# Substitutions in a minibinder against L,D-transpeptidase 3

The target is the catalytic domain of probable L,D-transpeptidase 3 from Mycobacterium tuberculosis.

Target sequence: VVGVASISQHTFTVSIDGVEEGPPPPLPAPHHRVHFGEDGVMPASMGRPEYPTPVGSYTVLSKERSVIMDSSSVGIPVDDPDGYRLSVDYAVRITSRGLYVHSAPWALPALGLENVSHGCISLSREDAEWYYNAVDIGDPVIVQ

Starting binder: MYTREELFEEFFEEVEEFSPDQKRQVVQANPLDMLENIREYLRAYMRARGYSEDAGAGGDGSPAGSAQFLLRLLEESIARRRARRAQ

Backbone model:
Amino acid sequence: VVGVASISQHTFTVSIDGVEEGPPPPLPAPHHRVHFGEDGVMPASMGRPEYPTPVGSYTVLSKERSVIMDSSSVGIPVDDPDGYRLSVDYAVRITSRGLYVHSAPWALPALGLENVSHGCISLSREDAEWYYNAVDIGDPVIVQ
Amino acid sequence: MYTREELFEEFFEEVEEFSPDQKRQVVQANPLDMLENIREYLRAYMRARGYSEDAGAGGDGSPAGSAQFLLRLLEESIARRRARRAQ
């Protein structure tokens, strides 16, 4: 299973076994499928300019049903007004430093439109769950 | 193409199902300019449905109560972040 994050397009695109596939069309989250027209294309939100998602080729390192992410990872104290401590679901880790593809229901208004995260690849809950269940450790993830 | 308005309407419908902690995540995880946008779209959503902005704690589980609770969280977070930046 190959995932490709397009920073400029705000998409995460999935191929299975070298064949372009996605979850059954349309994807289970109909609000993000209405306007894309391609299977396996998910609206996504990557890092905002202050915390860009690094371009590169990665592999899936681990899968965690839920993980705690906090702002100390990007240099913001958790008790700062800009600080955060989040329980994040369907987390697929792609770097040892804690870059993930994950469910981000708080970001739904930005998916497919703008990059608002602190570096992670944000998906709708339904899309993140689908990818989490489809992907295995060692599968490629490409950020471009 | 999904419009911003369509995304916000769907977002608020989903937020009605969010727990209080999940609603807090909305204000913690989003940047200030997105919180300001969420607040403005939330007010429009509430007006279209006849929800009062001034009602109680929002703990009754109703759609109006959910929207009112989120609006309070947004106002508090926006105020704190604006005060921080003014320092």
């Amino acid at each position: 299973v190959v995932g490709v994050a397009s920073i400029s397009q705000h998409t995460f695109t999935v191929s299975i076994d070298g064949v372009e596939e996605g979850p059954p069309p349309p994807l289970p989250a109909p609000h993000h499928r209405v306007h894309f027209g391609e299977d396996g294309v998910m609206p996504a939100s990557m890092g905002r300019p202050e915390y860009p998602t690094p371009v590169g080729s990665y592999t899936v390192l681990s899968k965690e049903r839920s993980v705690i992410m906090d702002s100390s990872s990007v240099g913001i104290p958790v008790d700062d007004p800009d600080g955060y401590r989040l329980s994040v679901d369907y987390a697929v880790r792609i770097t040892s430093r804690g870059l993930y593809v994950h469910s981000a229901p708080w970001a739904l208004p930005a998916l497919g439109l703008e990059n608002v995260s602190h570096g992670c690849i944000s998906l709708s809950r339904e899309d993140a769950e689908w990818y989490y269940n489809a992907v295995d450790i060692g599968d490629p993830v490409i950020v471009q | 193409m999904y419009t911003r308005e369509e995304l916000f309407e769907e977002f608020f419908e989903e937020v009605e199902e969010f727990s209080p902690d999940q609603k807090r995540q909305v204000v913690q995880a989003n940047p200030l300019d997105m919180l300001e946008n969420i607040r403005e779209y939330l007010r429009a959503y509430m007006r279209a449905r006849g929800y009062s902005e001034d009602a109680g704690a929002g703990g009754d589980g109703s759609p109006a109560g959910s929207a009112q609770f989120l609006l309070r969280l947004l106002e508090e977070s926006i105020a704190r972040r604006r005060a921080r930046r003014a320092q």

All structures and binding effects here are computed rather than measured, and they may be mistaken.

## Mutant 1: Q22E+F69L

Binder Q22 (helix 2) and F69 (helix 4) make no lasting contact with the target. If the binder carries Q22E+F69L, it is predicted to bind less strongly, so the starting design remains the parent sequence. Neither new residue engages the target, and direct contacts at these positions do not explain the loss.

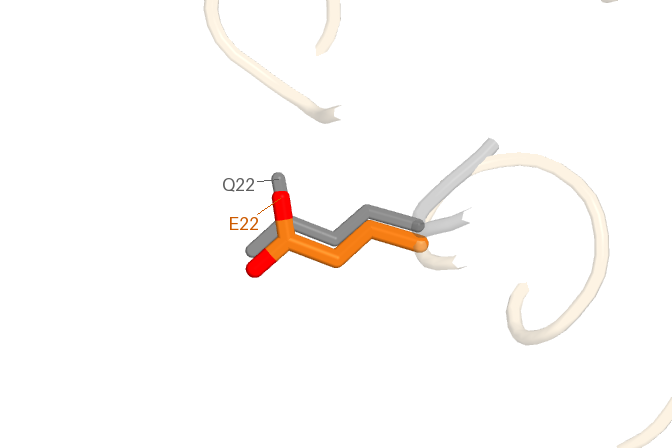
Q22E, with no target residue near enough to draw; close-ups show old side chains in gray, new ones in orange and target residues in blue. Throughout, dashed lines are the polar contacts of just the one model drawn; the discussion ignores those that don't recur across predictions.

## Mutant 2: A29G

Binder A29, in helix 2, rests against target L86 and W106. With A29G, predicted binding comes out slightly stronger, and this becomes the parent sequence. Glycine only grazes the target, but binder Q28 gains a hydrogen bond to the backbone of target R85. Removing the methyl group may let the helix settle more favorably.

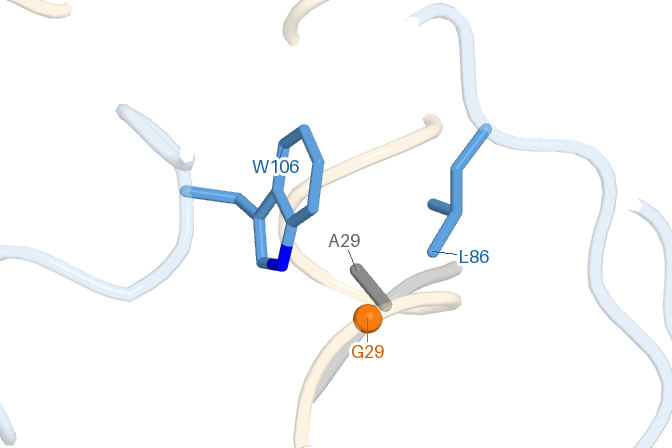
A29G beside target L86 and W106.

## Mutant 3: D21E

Binder D21, in helix 2, has no regular target partner. From what the model says, D21E likely has little effect on binding, and it is not kept. The longer acid just brushes target R85, probably too lightly for a useful charge pair.

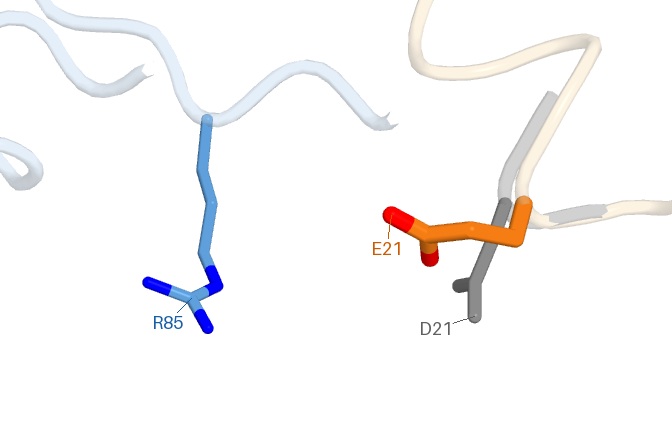
D21E beside target R85.

## Mutant 4: Y2T+R80L

Binder Y2, in the opening loop, touches target P28. Binder R80, in helix 4, lies against target P81 and hydrogen-bonds to the backbone of target D79. Judged against the parent sequence, Y2T+R80L confers essentially no predicted change and is set aside. T2 loses contact, while L80 retains only target P81. New contacts between binder E10 and target H31 may compensate.

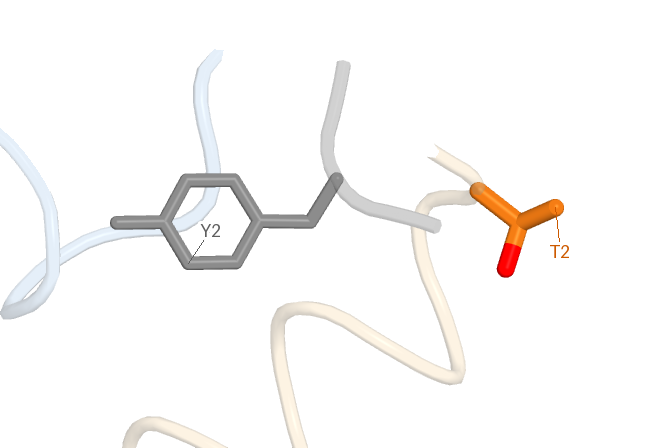
Y2T, with the old binder overlaid on the new pose and no target residue near enough to draw.

## Mutant 5: P31M+R81F

Binder P31, in a loop, sits against target R48 and V116. Binder R81, in helix 4, forms a salt bridge with target D82, touches target P81 and hydrogen-bonds to its backbone, but lies near the like-charged target R48. In the model, P31M+R81F renders the binder far less sticky and is discarded. The binder cannot be placed reliably, so its contacts are unknown. Losing proline's rigidity, arginine's charge or both could be responsible.

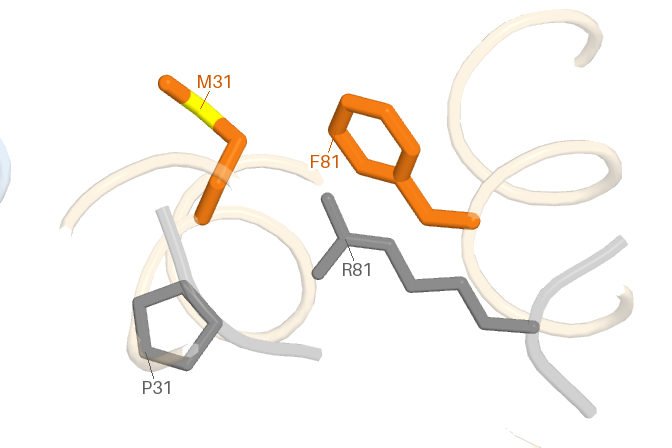
P31M+R81F, with the old binder overlaid on the new pose and no target residue near enough to draw.

## Mutant 6: R84A

Binder R84, in helix 4, forms salt bridges with target D80 and D82 and touches target P81. Predicted binding after R84A is slightly weaker, so arginine stays. Alanine still reaches the proline but cannot pair with the acids, which probably accounts for the cost.

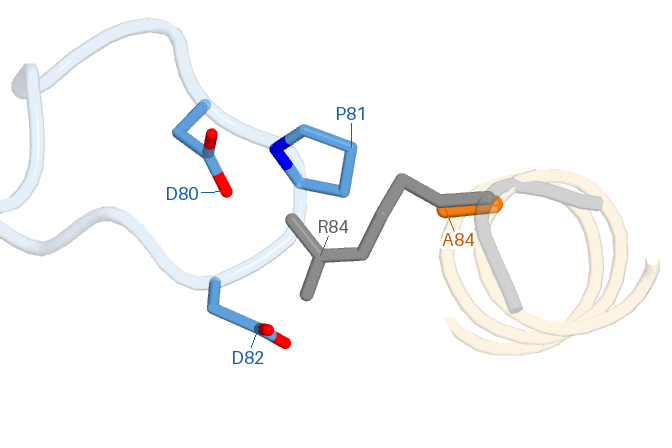
R84A beside target D80, P81 and D82.

## Mutant 7: Y2P+L7Q

Binder Y2 touches target P28, and binder L7, in helix 1, touches target P109. If given Y2P+L7Q, the binder is expected to bind about as strongly, and the parent sequence stands. P2 meets target A29 and P30, while Q7 shifts to target P30 and H31, hydrogen-bonding to the latter. These exchanges appear to balance out.

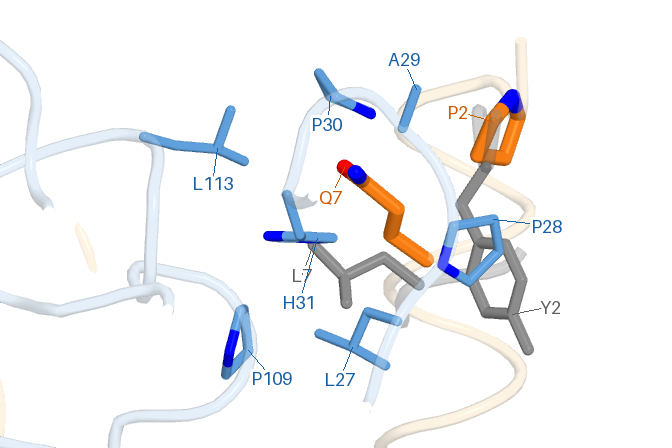
Y2P+L7Q with target L27 through H31, P109 and L113.

## Mutant 8: E10L+R81A

Binder E10, in helix 1, has no consistent partner, whereas binder R81 holds target P81 and D82. With E10L+R81A, computed binding comes out weaker, and the pair is dropped. Neither new residue engages the target, and binder R84 loses its salt bridge to target D80. A looser hold on this acidic loop is a plausible cause, though E10L may contribute.

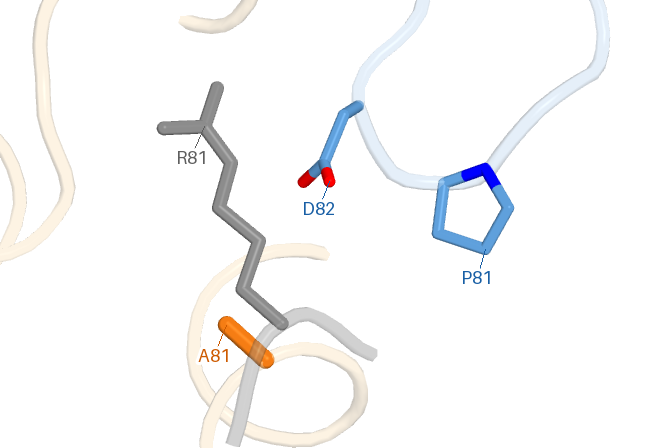
R81A beside target P81 and D82.

## Mutant 9: F18W

Binder F18, in a loop, leans on target P105. The model suggests that F18W leaves binding about the same, so phenylalanine stays. The larger ring also reaches target W106, but binder V26 loses its contact there, perhaps cancelling the gain.

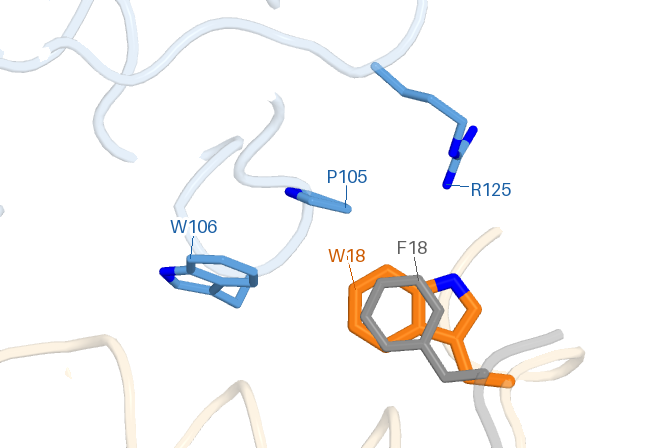
F18W with target P105, W106 and R125.

## Mutant 10: Y2R

Binder Y2 lies against target P28. Compared with the parent sequence, Y2R confers no appreciable change in predicted binding and is not adopted. Arginine hydrogen-bonds to the backbone of target A29 and H31. Together with the threonine and proline mutants, this suggests a tolerant position.

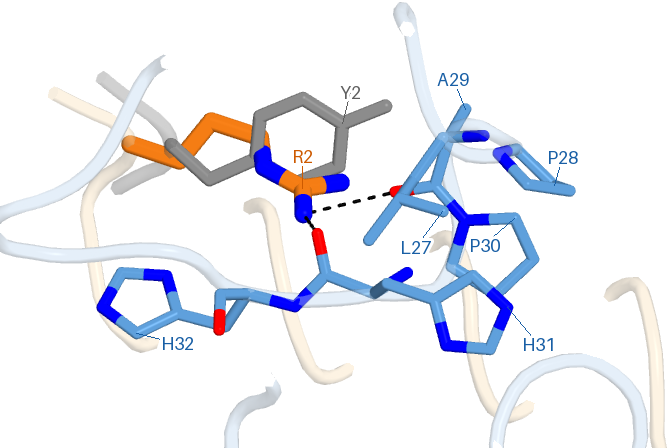
Y2R beside target L27 through H32.

## Mutant 11: P31W+R81K

Binder P31 contacts target R48 and V116, and binder R81 engages target P81 and D82. In the prediction, P31W+R81K makes the binder less sticky, so neither substitution is kept. Yet lysine preserves the salt bridge, and tryptophan adds target Y51 and H118, plus a hydrogen bond to the backbone of target V116. Meanwhile, binder L7 and V26 lose target P109 and W106, respectively. The bulky ring may displace the binder, but its effect cannot be separated from lysine's.

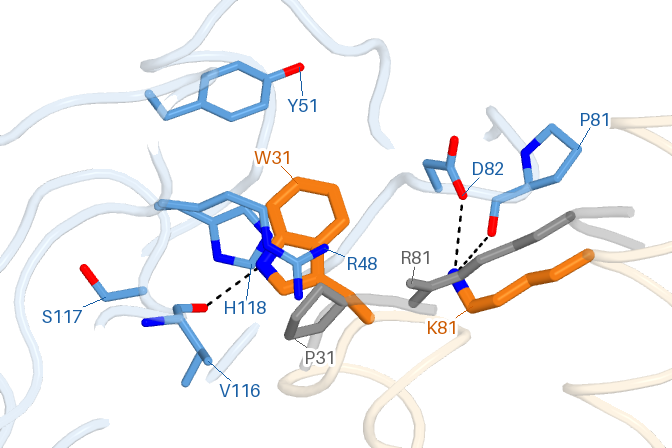
P31W+R81K with target R48, Y51, P81, D82, V116 and H118.

## Mutant 12: E5D+F8M

In binder helix 1, E5 has no stable target contact, while F8 presses against target P109. Modelled binding after E5D+F8M is stronger, and both join A29G in the parent sequence. D5 remains unengaged, and M8 keeps the proline contact. Binder R4 regains a hydrogen bond to that proline's backbone, and binder L7 reaches target L113. Flexible methionine may seat the helix better, although neither substitution is tested alone.

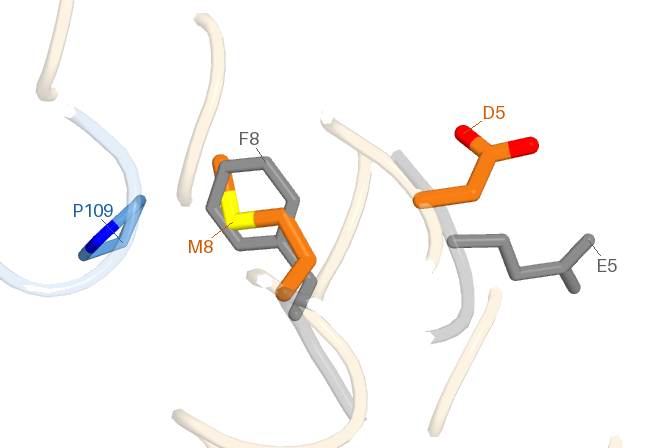
E5D+F8M with target P109.

## Mutant 13: E14A+R84A

Binder E14, in helix 1, skims target L108, and binder R84 pairs with target D80 and D82. If the binder takes E14A+R84A, it is predicted to bind less strongly, so the parent sequence is retained. A14 loses contact, and A84 touches only target P81. The missing salt bridges probably matter, as in mutant 6, and E14A may add to the cost.

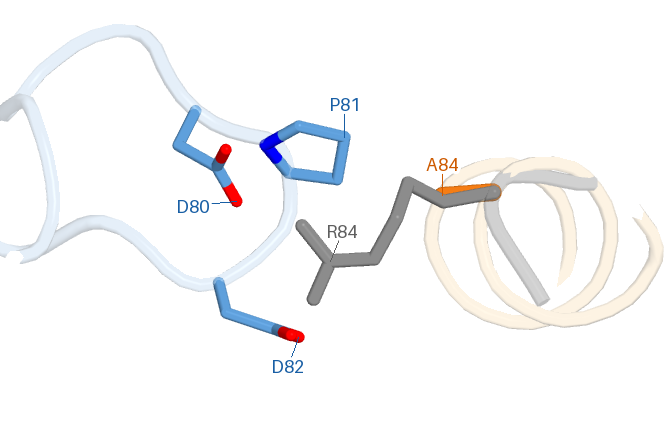
R84A with target D80, P81 and D82.

## Mutant 14: D33S+A44V

Binder D33 and A44, both in helix 3, lack persistent target contacts. Judged against the parent sequence, D33S+A44V confers slightly improved predicted binding, and both are kept. The new residues also stay off the interface, while binder M1 gains contact with target P43 and binder R4 now also leans on target P109. The effect is presumably indirect, and its cause is unclear.

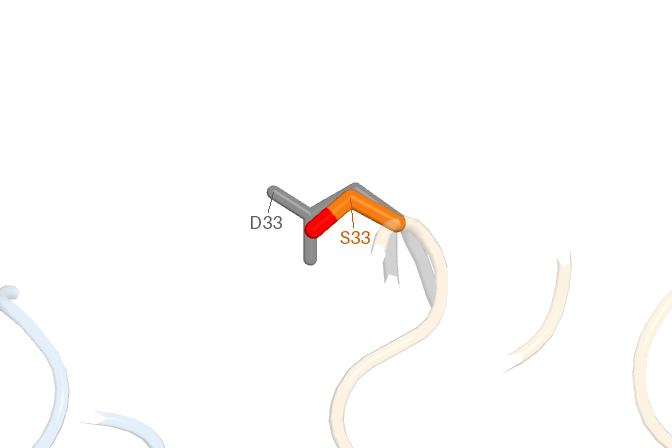
D33S, with no target residue near enough to draw.

## The final design

The best design carries E5D+F8M+A29G+D33S+A44V. It is predicted to bind far better than the starting binder, with a confidently modelled interface.

Final sequence: MYTRDELMEEFFEEVEEFSPDQKRQVVQGNPLSMLENIREYLRVYMRARGYSEDAGAGGDGSPAGSAQFLLRLLEESIARRRARRAQ

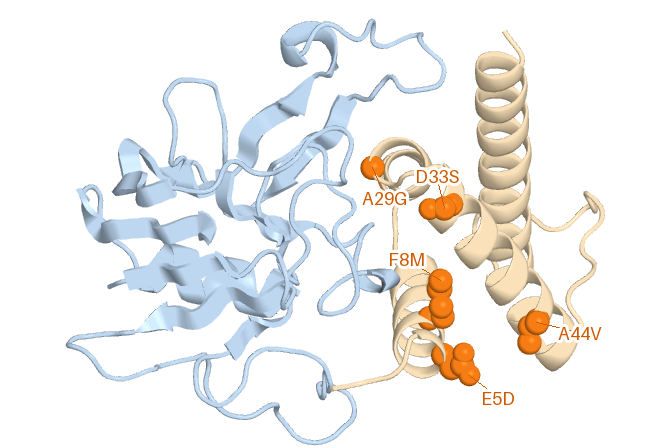
The final complex, with the target pale blue, the binder pale orange and substituted side chains as orange spheres.

## What this target wants from a binder

The predictions favor nonpolar side chains against target P105, W106, L108 and P109, supplied by binder L7, M8, F11, F18, V26 and M34. Around them, binder R4, Q28 and N30 hydrogen-bond to the target backbone, and R4 also pairs with target E114.

They also favor positive side chains at binder positions 81 and 84, facing the target's acidic loop from D79 to D82, with the cleanest evidence for R84. Glycine is slightly preferred to alanine at binder position 29, and binder position 2 appears permissive.

The models argue against removing those positive charges or replacing binder P31 with a large residue, although positions 31 and 81 change only in double mutants. Extra contacts from a bigger side chain do not ensure better predicted binding, since others can be lost in exchange.